A nanobody against Lachnospiraceae polyribonucleotide nucleotidyltransferase

An aspartate, met by both a lysine and an arginine of the starting nanobody, marked this site on polyribonucleotide nucleotidyltransferase from Lachnospiraceae. None of these binders was made or assayed; all structures and binding effects are predictions.

Target sequence: MMDKAVEYIKTIVTDYQEGQIFQGIVVSIKEFGAFIEFAPGKEGMVHISKIARERINRVEDVLTLGDKVTVVCLGKDKMGRMSFSMKDVAQK

Starting nanobody: DVQLVESGGGLVQPGGSLRLSCAASESDIANAFMAWYRQGPGEQRELVAVIKRGDRTNYADSVKGRFTISRDNAKNMVYLLMSNLRPEDTAVYYCNRFLSLPWGQGTQVTVSS

In silico complex, binder last:
């Protein structure tokens, strides 16, 4: 009983894993990329090189605040932030 | 499988206009990100315009104010209305689902005096 409760809590608070796919909302746009809220109070970043397969000059060429996007988790970056890709998952 | 077919290209004088069309056979195009890309002579393919969920749109800076992407969900069509065309807009234009791999044949747009 206690072991199941601890395992359940770990499952709930488990860090998101590489390969997980989320629907998220663009909440901030910077020259280097965009920040995506994928769960309440949780953000990750999609780097400009990961927005589209073809080169884009600016994040604003593709994204606007409030856009709903699909992202796949690439893991955490050097700063410990969730890193995402849009180019490696279908945008439906 | 869905095949996207581009059409509407041609030879046009600078300052002219063209409307490109992209036909799809799937009814779910309304919710998909759809994009126009172009590849000029000796250049890499570049994104031109994107239409996203809720018909939200964005444009490459080089075409903003001159090009308009739109779609007609009833006809399962995506369009690119190009106005005030310049010689540097000369390219093969491709329609695709955003990030989809198979490219169509494209449609040639040539802007020449």
């Amino acid at each position: 009983m206690m072991d199941k409760a601890v395992e359940y809590i770990k499952t709930i608070v488990t860090d998101y894993q590489e390969g997980q796919i989320f629907q998220g909302i663009v909440v901030s746009i910077k020259e280097f990329g965009a920040f995506i809220e994928f769960a309440p109070g949780k953000e990750g970043m999609v780097h400009i090189s990961k927005i589209a397969r073809e080169r884009i000059n600016r994040v604003e060429d593709v994204l606007t605040l409030g856009d709903k996007v699909t992202v796949v988790c690439l893991g955490k970056d050097k700063m410990g932030r969730m890193s995402f890709s849009m180019k490696d998952v279908a945008q439906k | 499988d869905v095949q996207l077919v581009e059409s509407g290209g041609g030879l046009v004088q600078p300052g002219g206009s063209l409307r490109l069309s992209c036909a799809a056979s799937e009814s779910d195009i309304a919710n998909a990100f759809m994009a126009w890309y172009r590849q000029g002579p000796g250049e890499q393919r570049e994104l031109v315009a994107v239409i996203k969920r809720g018909d939200r749109t964005n444009y490459a800076d080089s075409v903003k104010g001159r090009f308009t992407i739109s779609r007609d969900n009833a006809k399962n069509m995506v369009y690119l209305l190009m106005s005030n065309l310049r010689p540097e807009d000369t390219a093969v234009y491709y329609c695709n689902r955003f990030l989809s791999l198979p490219w169509g044949q494209g449609t040639q747009v040539t802007v020449s005096s």

Residues are numbered sequentially along each chain, not by an antibody scheme. Each candidate was built on the running best, initially the starting nanobody, and compared with it.

The first candidate, Lys52→Phe in the binder's CDR2, was predicted to be highly deleterious. The lysine had formed a salt bridge with that aspartate, target Asp67, and a hydrogen bond to the backbone of target Val62. A phenyl ring can do neither, and the candidate could not be placed reliably on the target.

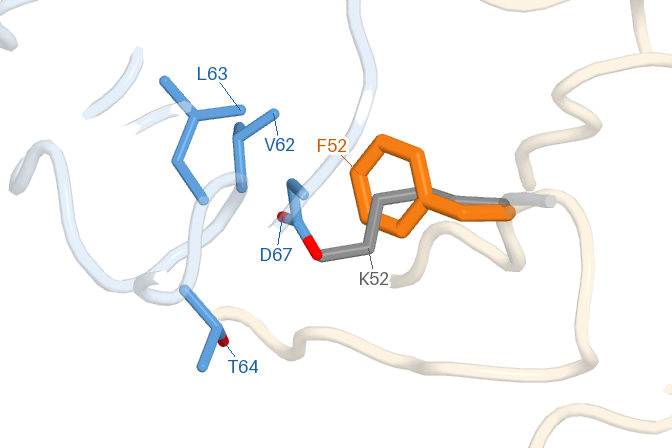
Lys52→Phe overlaid on the earlier pose, with the old side chain gray, the new one orange, and target Val62, Leu63, Thr64 and Asp67 blue. Throughout, dashed lines are the polar contacts of just the one model drawn; the text follows the consensus of the predictions, so the two can differ.

With Lys52→Glu, predicted binding was much weaker. No dependable binding mode emerged, plausibly because the substitution put a negative charge beside target Asp67, where a positive one had been.

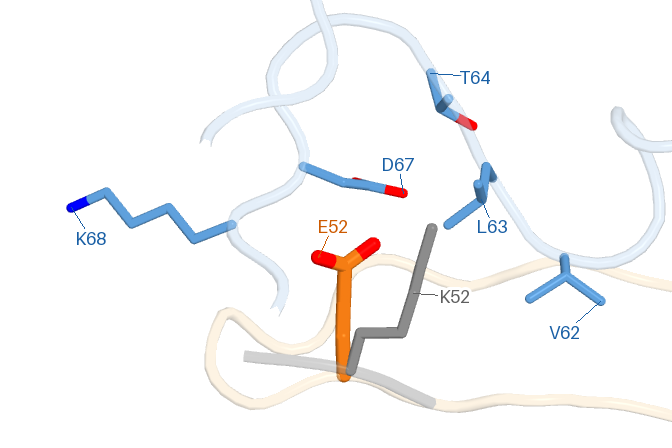
Lys52→Glu overlaid on the earlier pose, with target Val62, Asp67 and Lys68.

Phe33→Leu in CDR1 had a strongly negative predicted effect. The phenylalanine had rested against target Val69 and Gln91, its backbone hydrogen-bonded to that of Gln91. With leucine the binder's placement became uncertain, suggesting that hydrophobicity alone could not replace the broad, flat ring.

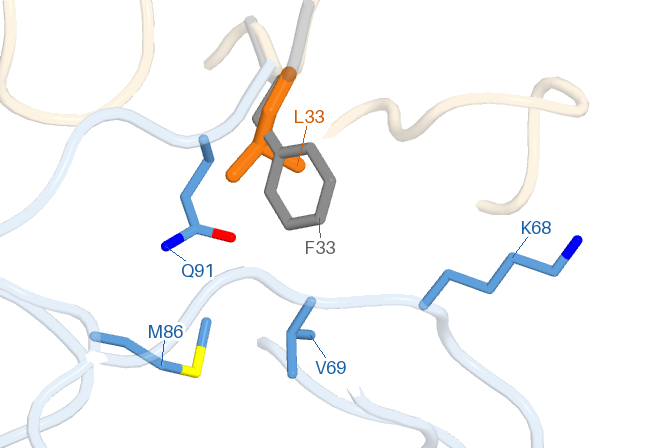
Phe33→Leu overlaid on the earlier pose, with target Val69, Met86 and Gln91.

Lys52→Thr was predicted to be severely damaging. Again there was no trustworthy model of the complex. Threonine is polar but short and uncharged, so this position probably needed lysine's reach and charge to engage target Val62 and Asp67 together.

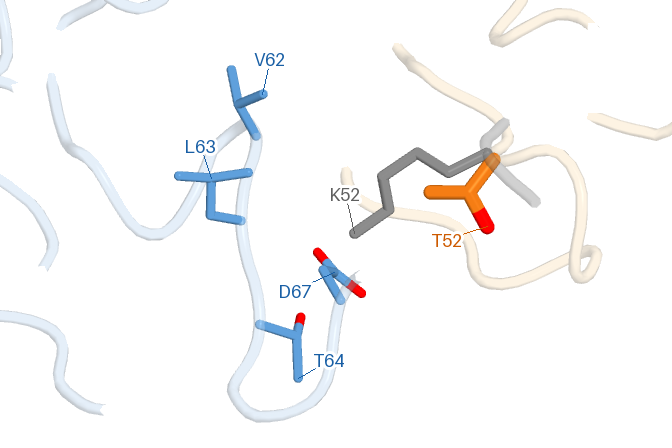
Lys52→Thr overlaid on the earlier pose, with target Val62 and Asp67.

Asn31→Asp in CDR1 was predicted to be beneficial. The asparagine had only grazed target Lys92, and the aspartate grazed Gln91 as well, too small a difference to explain the gain. This candidate became the running best.

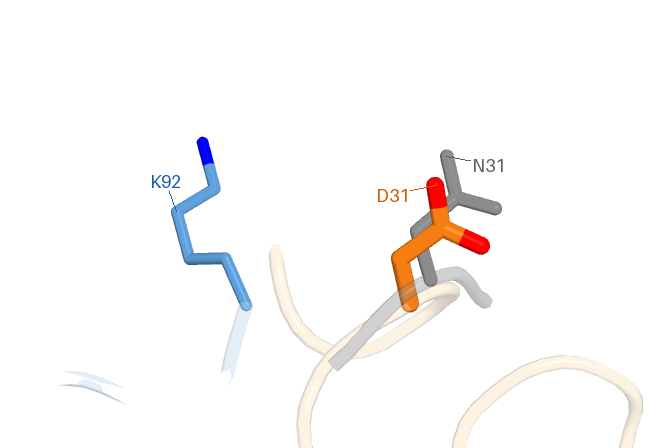
Asn31→Asp beside target Lys92.

With Tyr59→Ser in CDR2, the modelled interface improved. The tyrosine had brushed target Arg58, Glu60 and Asp61; serine stayed near the acidic pair. Binder Leu47 shifted its contact from target Asp61 to Val62, binder Arg53 settled against target Lys92, and the binder's own Asp61 gained a backbone hydrogen bond to target Asp61. Removing the bulky ring may have let the surfaces fit more closely. Ser59 was carried forward with Asp31.

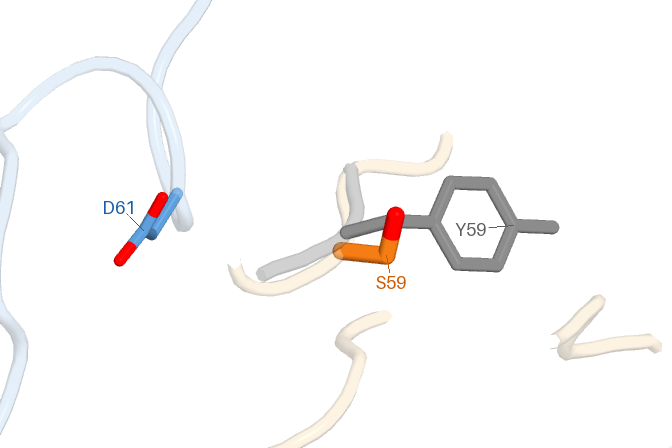
Tyr59→Ser beside target Asp61.

Arg53→Ser in CDR2 was predicted to be neutral. The arginine had hydrogen-bonded to target Thr70 and the backbones of Lys68 and Lys92, whereas serine hardly reached those lysines. New contacts may have compensated: binder Leu47 met target Asp61, and the backbone of binder Leu99 bonded to target Arg53. The running best kept its arginine.

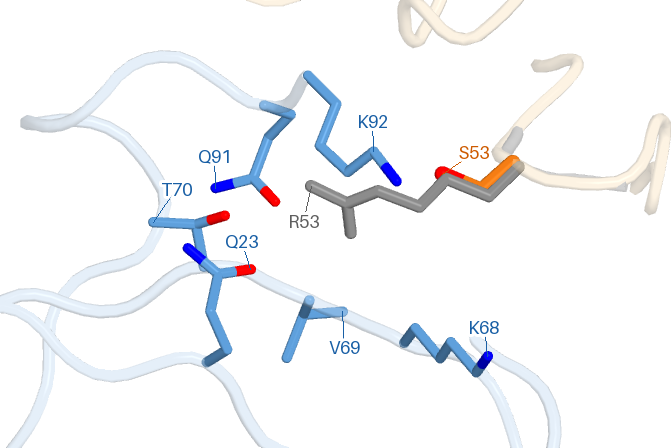
Arg53→Ser with target Lys68, Thr70 and Lys92.

For Asn58→Tyr in CDR2, the predicted effect was strongly negative. The asparagine had lain against target Asp61 and Val62, hydrogen-bonding to Thr64 and the backbones of Glu60 and Leu63. Tyrosine left the binding mode unresolved, probably because its ring could not fit a polar network suited to a compact amide.

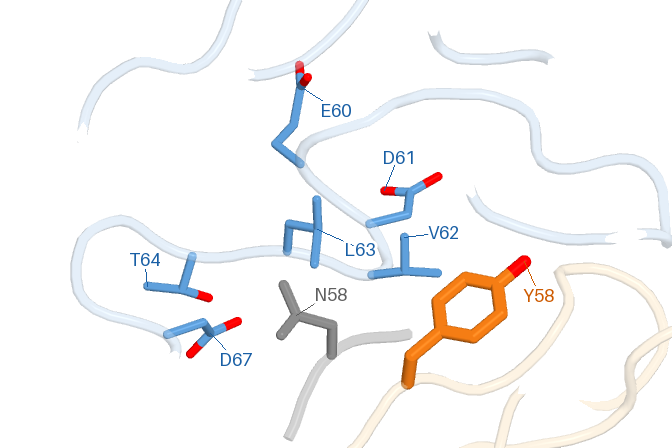
Asn58→Tyr with target Glu60, Asp61, Val62, Leu63 and Thr64.

Phe98→Asn in CDR3 made predicted binding far weaker. The ring had covered a largely hydrophobic patch formed by target Ile51, Ala52, Val62 and Gln91. A small polar side chain presumably could not fill that space, and no convincing complex was obtained.

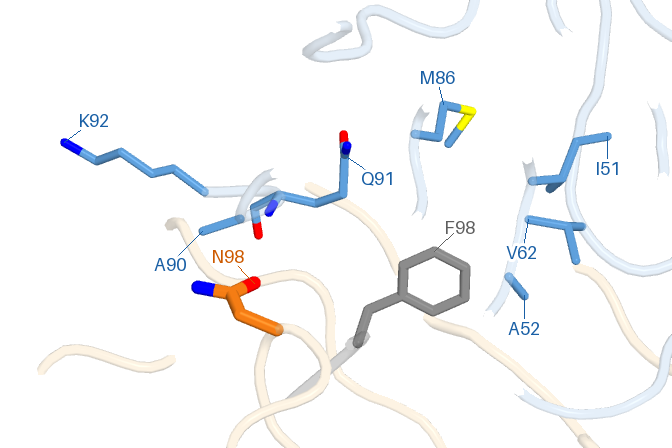
Phe98→Asn overlaid on the earlier pose, with target Ile51, Ala52, Val62 and Gln91.

Leu99→Asn in CDR3 was predicted to be advantageous. Leucine had leaned on target Lys87 and Val89. Asparagine kept the Lys87 contact, met target Ala52 and Arg53, and hydrogen-bonded to the backbones of target Ile51 and Arg53, while its own backbone also bonded to that arginine. Satisfying this loop's polar groups apparently outweighed losing the Val89 contact and that of binder Leu47 with target Val62. Asn99 joined the running best.

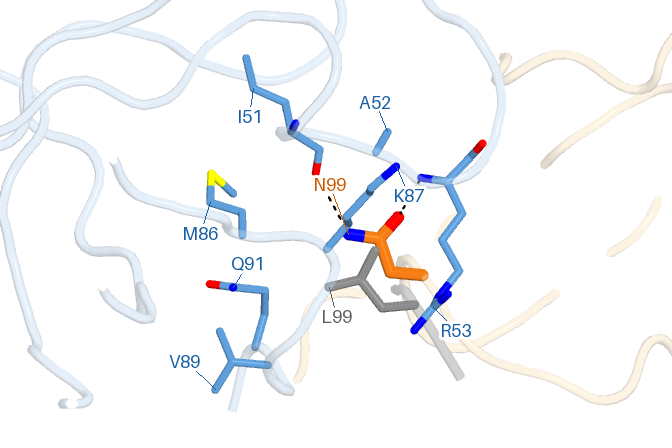
Leu99→Asn with target Ile51, Ala52, Arg53, Lys87 and Val89.

After Val50→Gly in CDR2, the modelled interface deteriorated sharply. Valine had pressed against target Val62, while glycine made no lasting contact. Binder Leu47 traded target Ile56 for Val62, and binder Phe33 lost its contact with target Val69 and its backbone bond to Gln91. The missing side chain seemed to unsettle the surrounding packing.

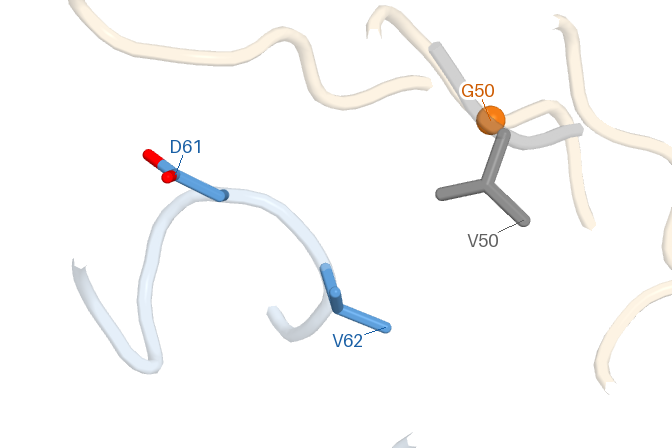
Val50→Gly with target Asp61 and Val62.

Asp31→Glu was predicted to be tolerated, with no clear gain. The longer acid skimmed target Gln91 and Lys92, much as aspartate had skimmed Lys92, and Asp31 stayed.

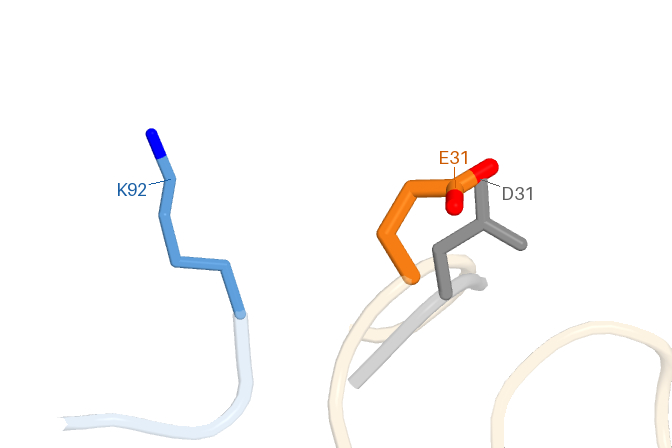
Asp31→Glu beside target Lys92.

Asp31→Pro left predicted binding essentially unchanged. Proline likewise touched target Lys92 only lightly, and binder Arg53 gained a contact with target Lys68. A negative charge therefore appeared unnecessary at this peripheral position, though the running best retained Asp31.

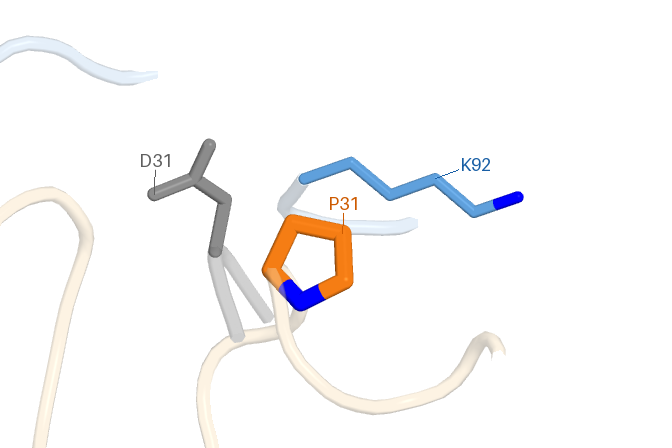
Asp31→Pro beside target Lys92.

Asn99→Tyr was predicted to be highly damaging. Tyrosine lay along target Lys87, Asp88, Val89 and Ala90, giving up the hydrogen bonds to target Ile51 and Arg53. Binder Leu47 and Leu101 gained contacts with target Val62 and Arg53, respectively, but extra packing was apparently a poor exchange for those bonds.

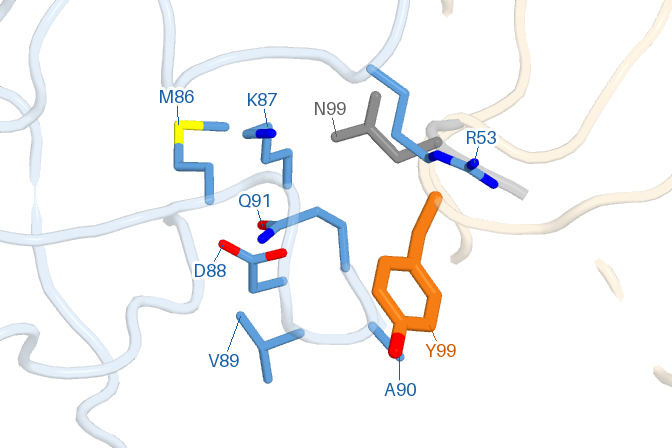
Asn99→Tyr with target Arg53, Lys87, Asp88, Val89 and Ala90.

With Phe33→Ile, predicted binding was weaker. Isoleucine lost the contact with target Val69 and the backbone bond to Gln91, only brushing Gln91 and Lys92. Binder Arg53 also let go of target Thr70 and Lys92. Like leucine, this branched side chain seemed an inadequate substitute for the ring.

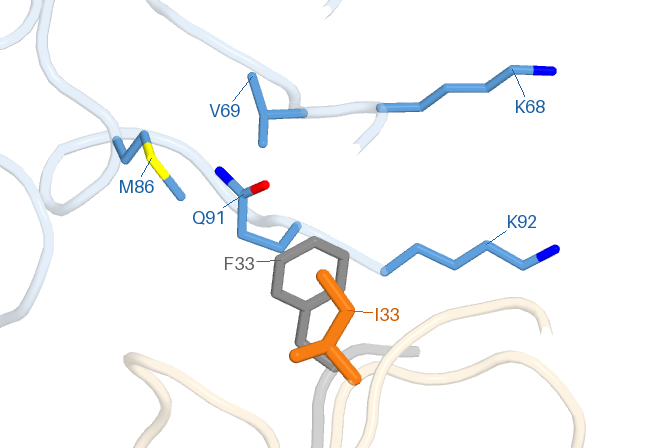
Phe33→Ile with target Val69, Gln91 and Lys92.

Phe98→Gln made the modelled interface deteriorate greatly. Glutamine touched target Ala52 and hydrogen-bonded to the backbone of Ile51, but lacked the ring's packing against Ile51 and Val62. Binder Asn99 lost its own bond to Ile51, and binder Phe33 lost its Val69 contact and Gln91 backbone bond. Both amides tried here fared badly, pointing to a need for hydrophobic bulk.

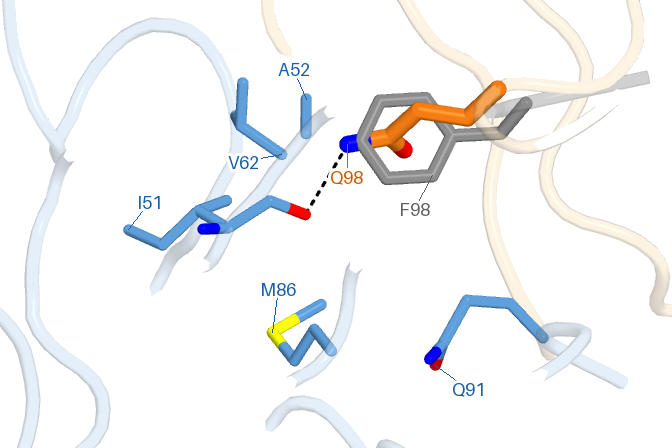
Phe98→Gln with target Ile51, Ala52 and Val62.

The predicted effect of Ser59→Asp was neutral. Like serine, aspartate sat at the fringe of target Glu60 and Asp61, and it also approached target Arg58. Binder Asn58 lost its bond to the backbone of target Leu63, while binder Lys64 no longer sat near the like-charged Arg58, changes that may have cancelled out. Ser59 was kept.

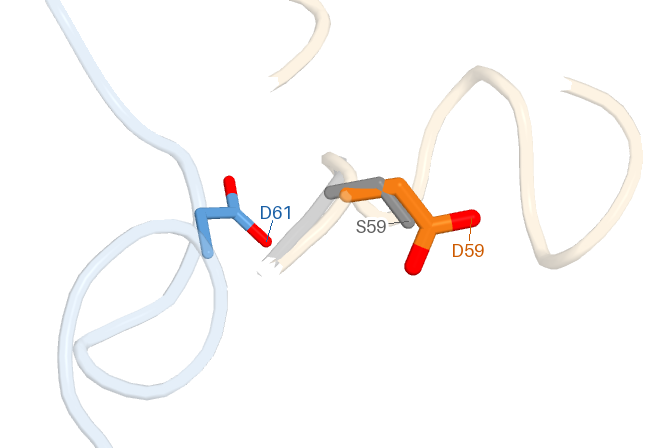
Ser59→Asp beside target Asp61.

The best design overall combined Asn31→Asp, Tyr59→Ser and Leu99→Asn. Its predicted binding was much stronger than the starting nanobody's, and its interface was modelled with confidence.

Final nanobody: DVQLVESGGGLVQPGGSLRLSCAASESDIADAFMAWYRQGPGEQRELVAVIKRGDRTNSADSVKGRFTISRDNAKNMVYLLMSNLRPEDTAVYYCNRFNSLPWGQGTQVTVSS

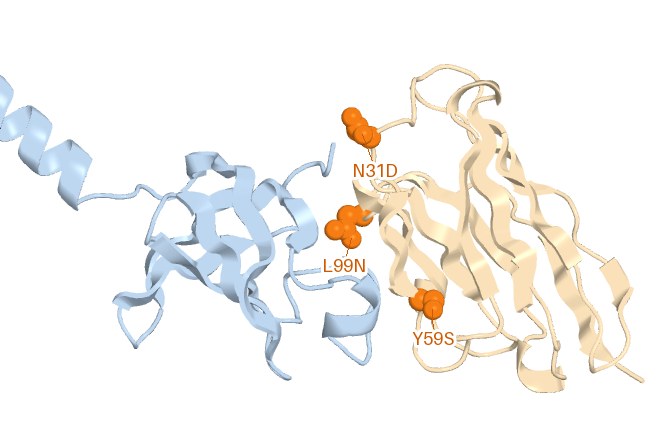
The final complex, with the target pale blue, the binder pale orange, and the substituted side chains Asp31, Ser59 and Asn99 as orange spheres.

Against this target, the predictions favored hydrophobic packing flanked by well-placed polar groups. On the binder, the packing called for aromatic Phe33 against target Val69 and Gln91, Val50 against target Val62, and Phe98 over target Ile51, Ala52 and Val62. The polar contacts called for long, positive Lys52 facing target Asp67, and compact amides at positions 58 and 99 to bond with the target's backbone. Smaller residues were preferred to tyrosine at binder position 59, position 31 accepted aspartate, glutamate or proline about equally, and position 53 tolerated serine. The predictions argued against replacing Lys52, removing the Val50 side chain, putting aliphatic residues at 33 or amides at 98, and placing tyrosine at 58 or 99.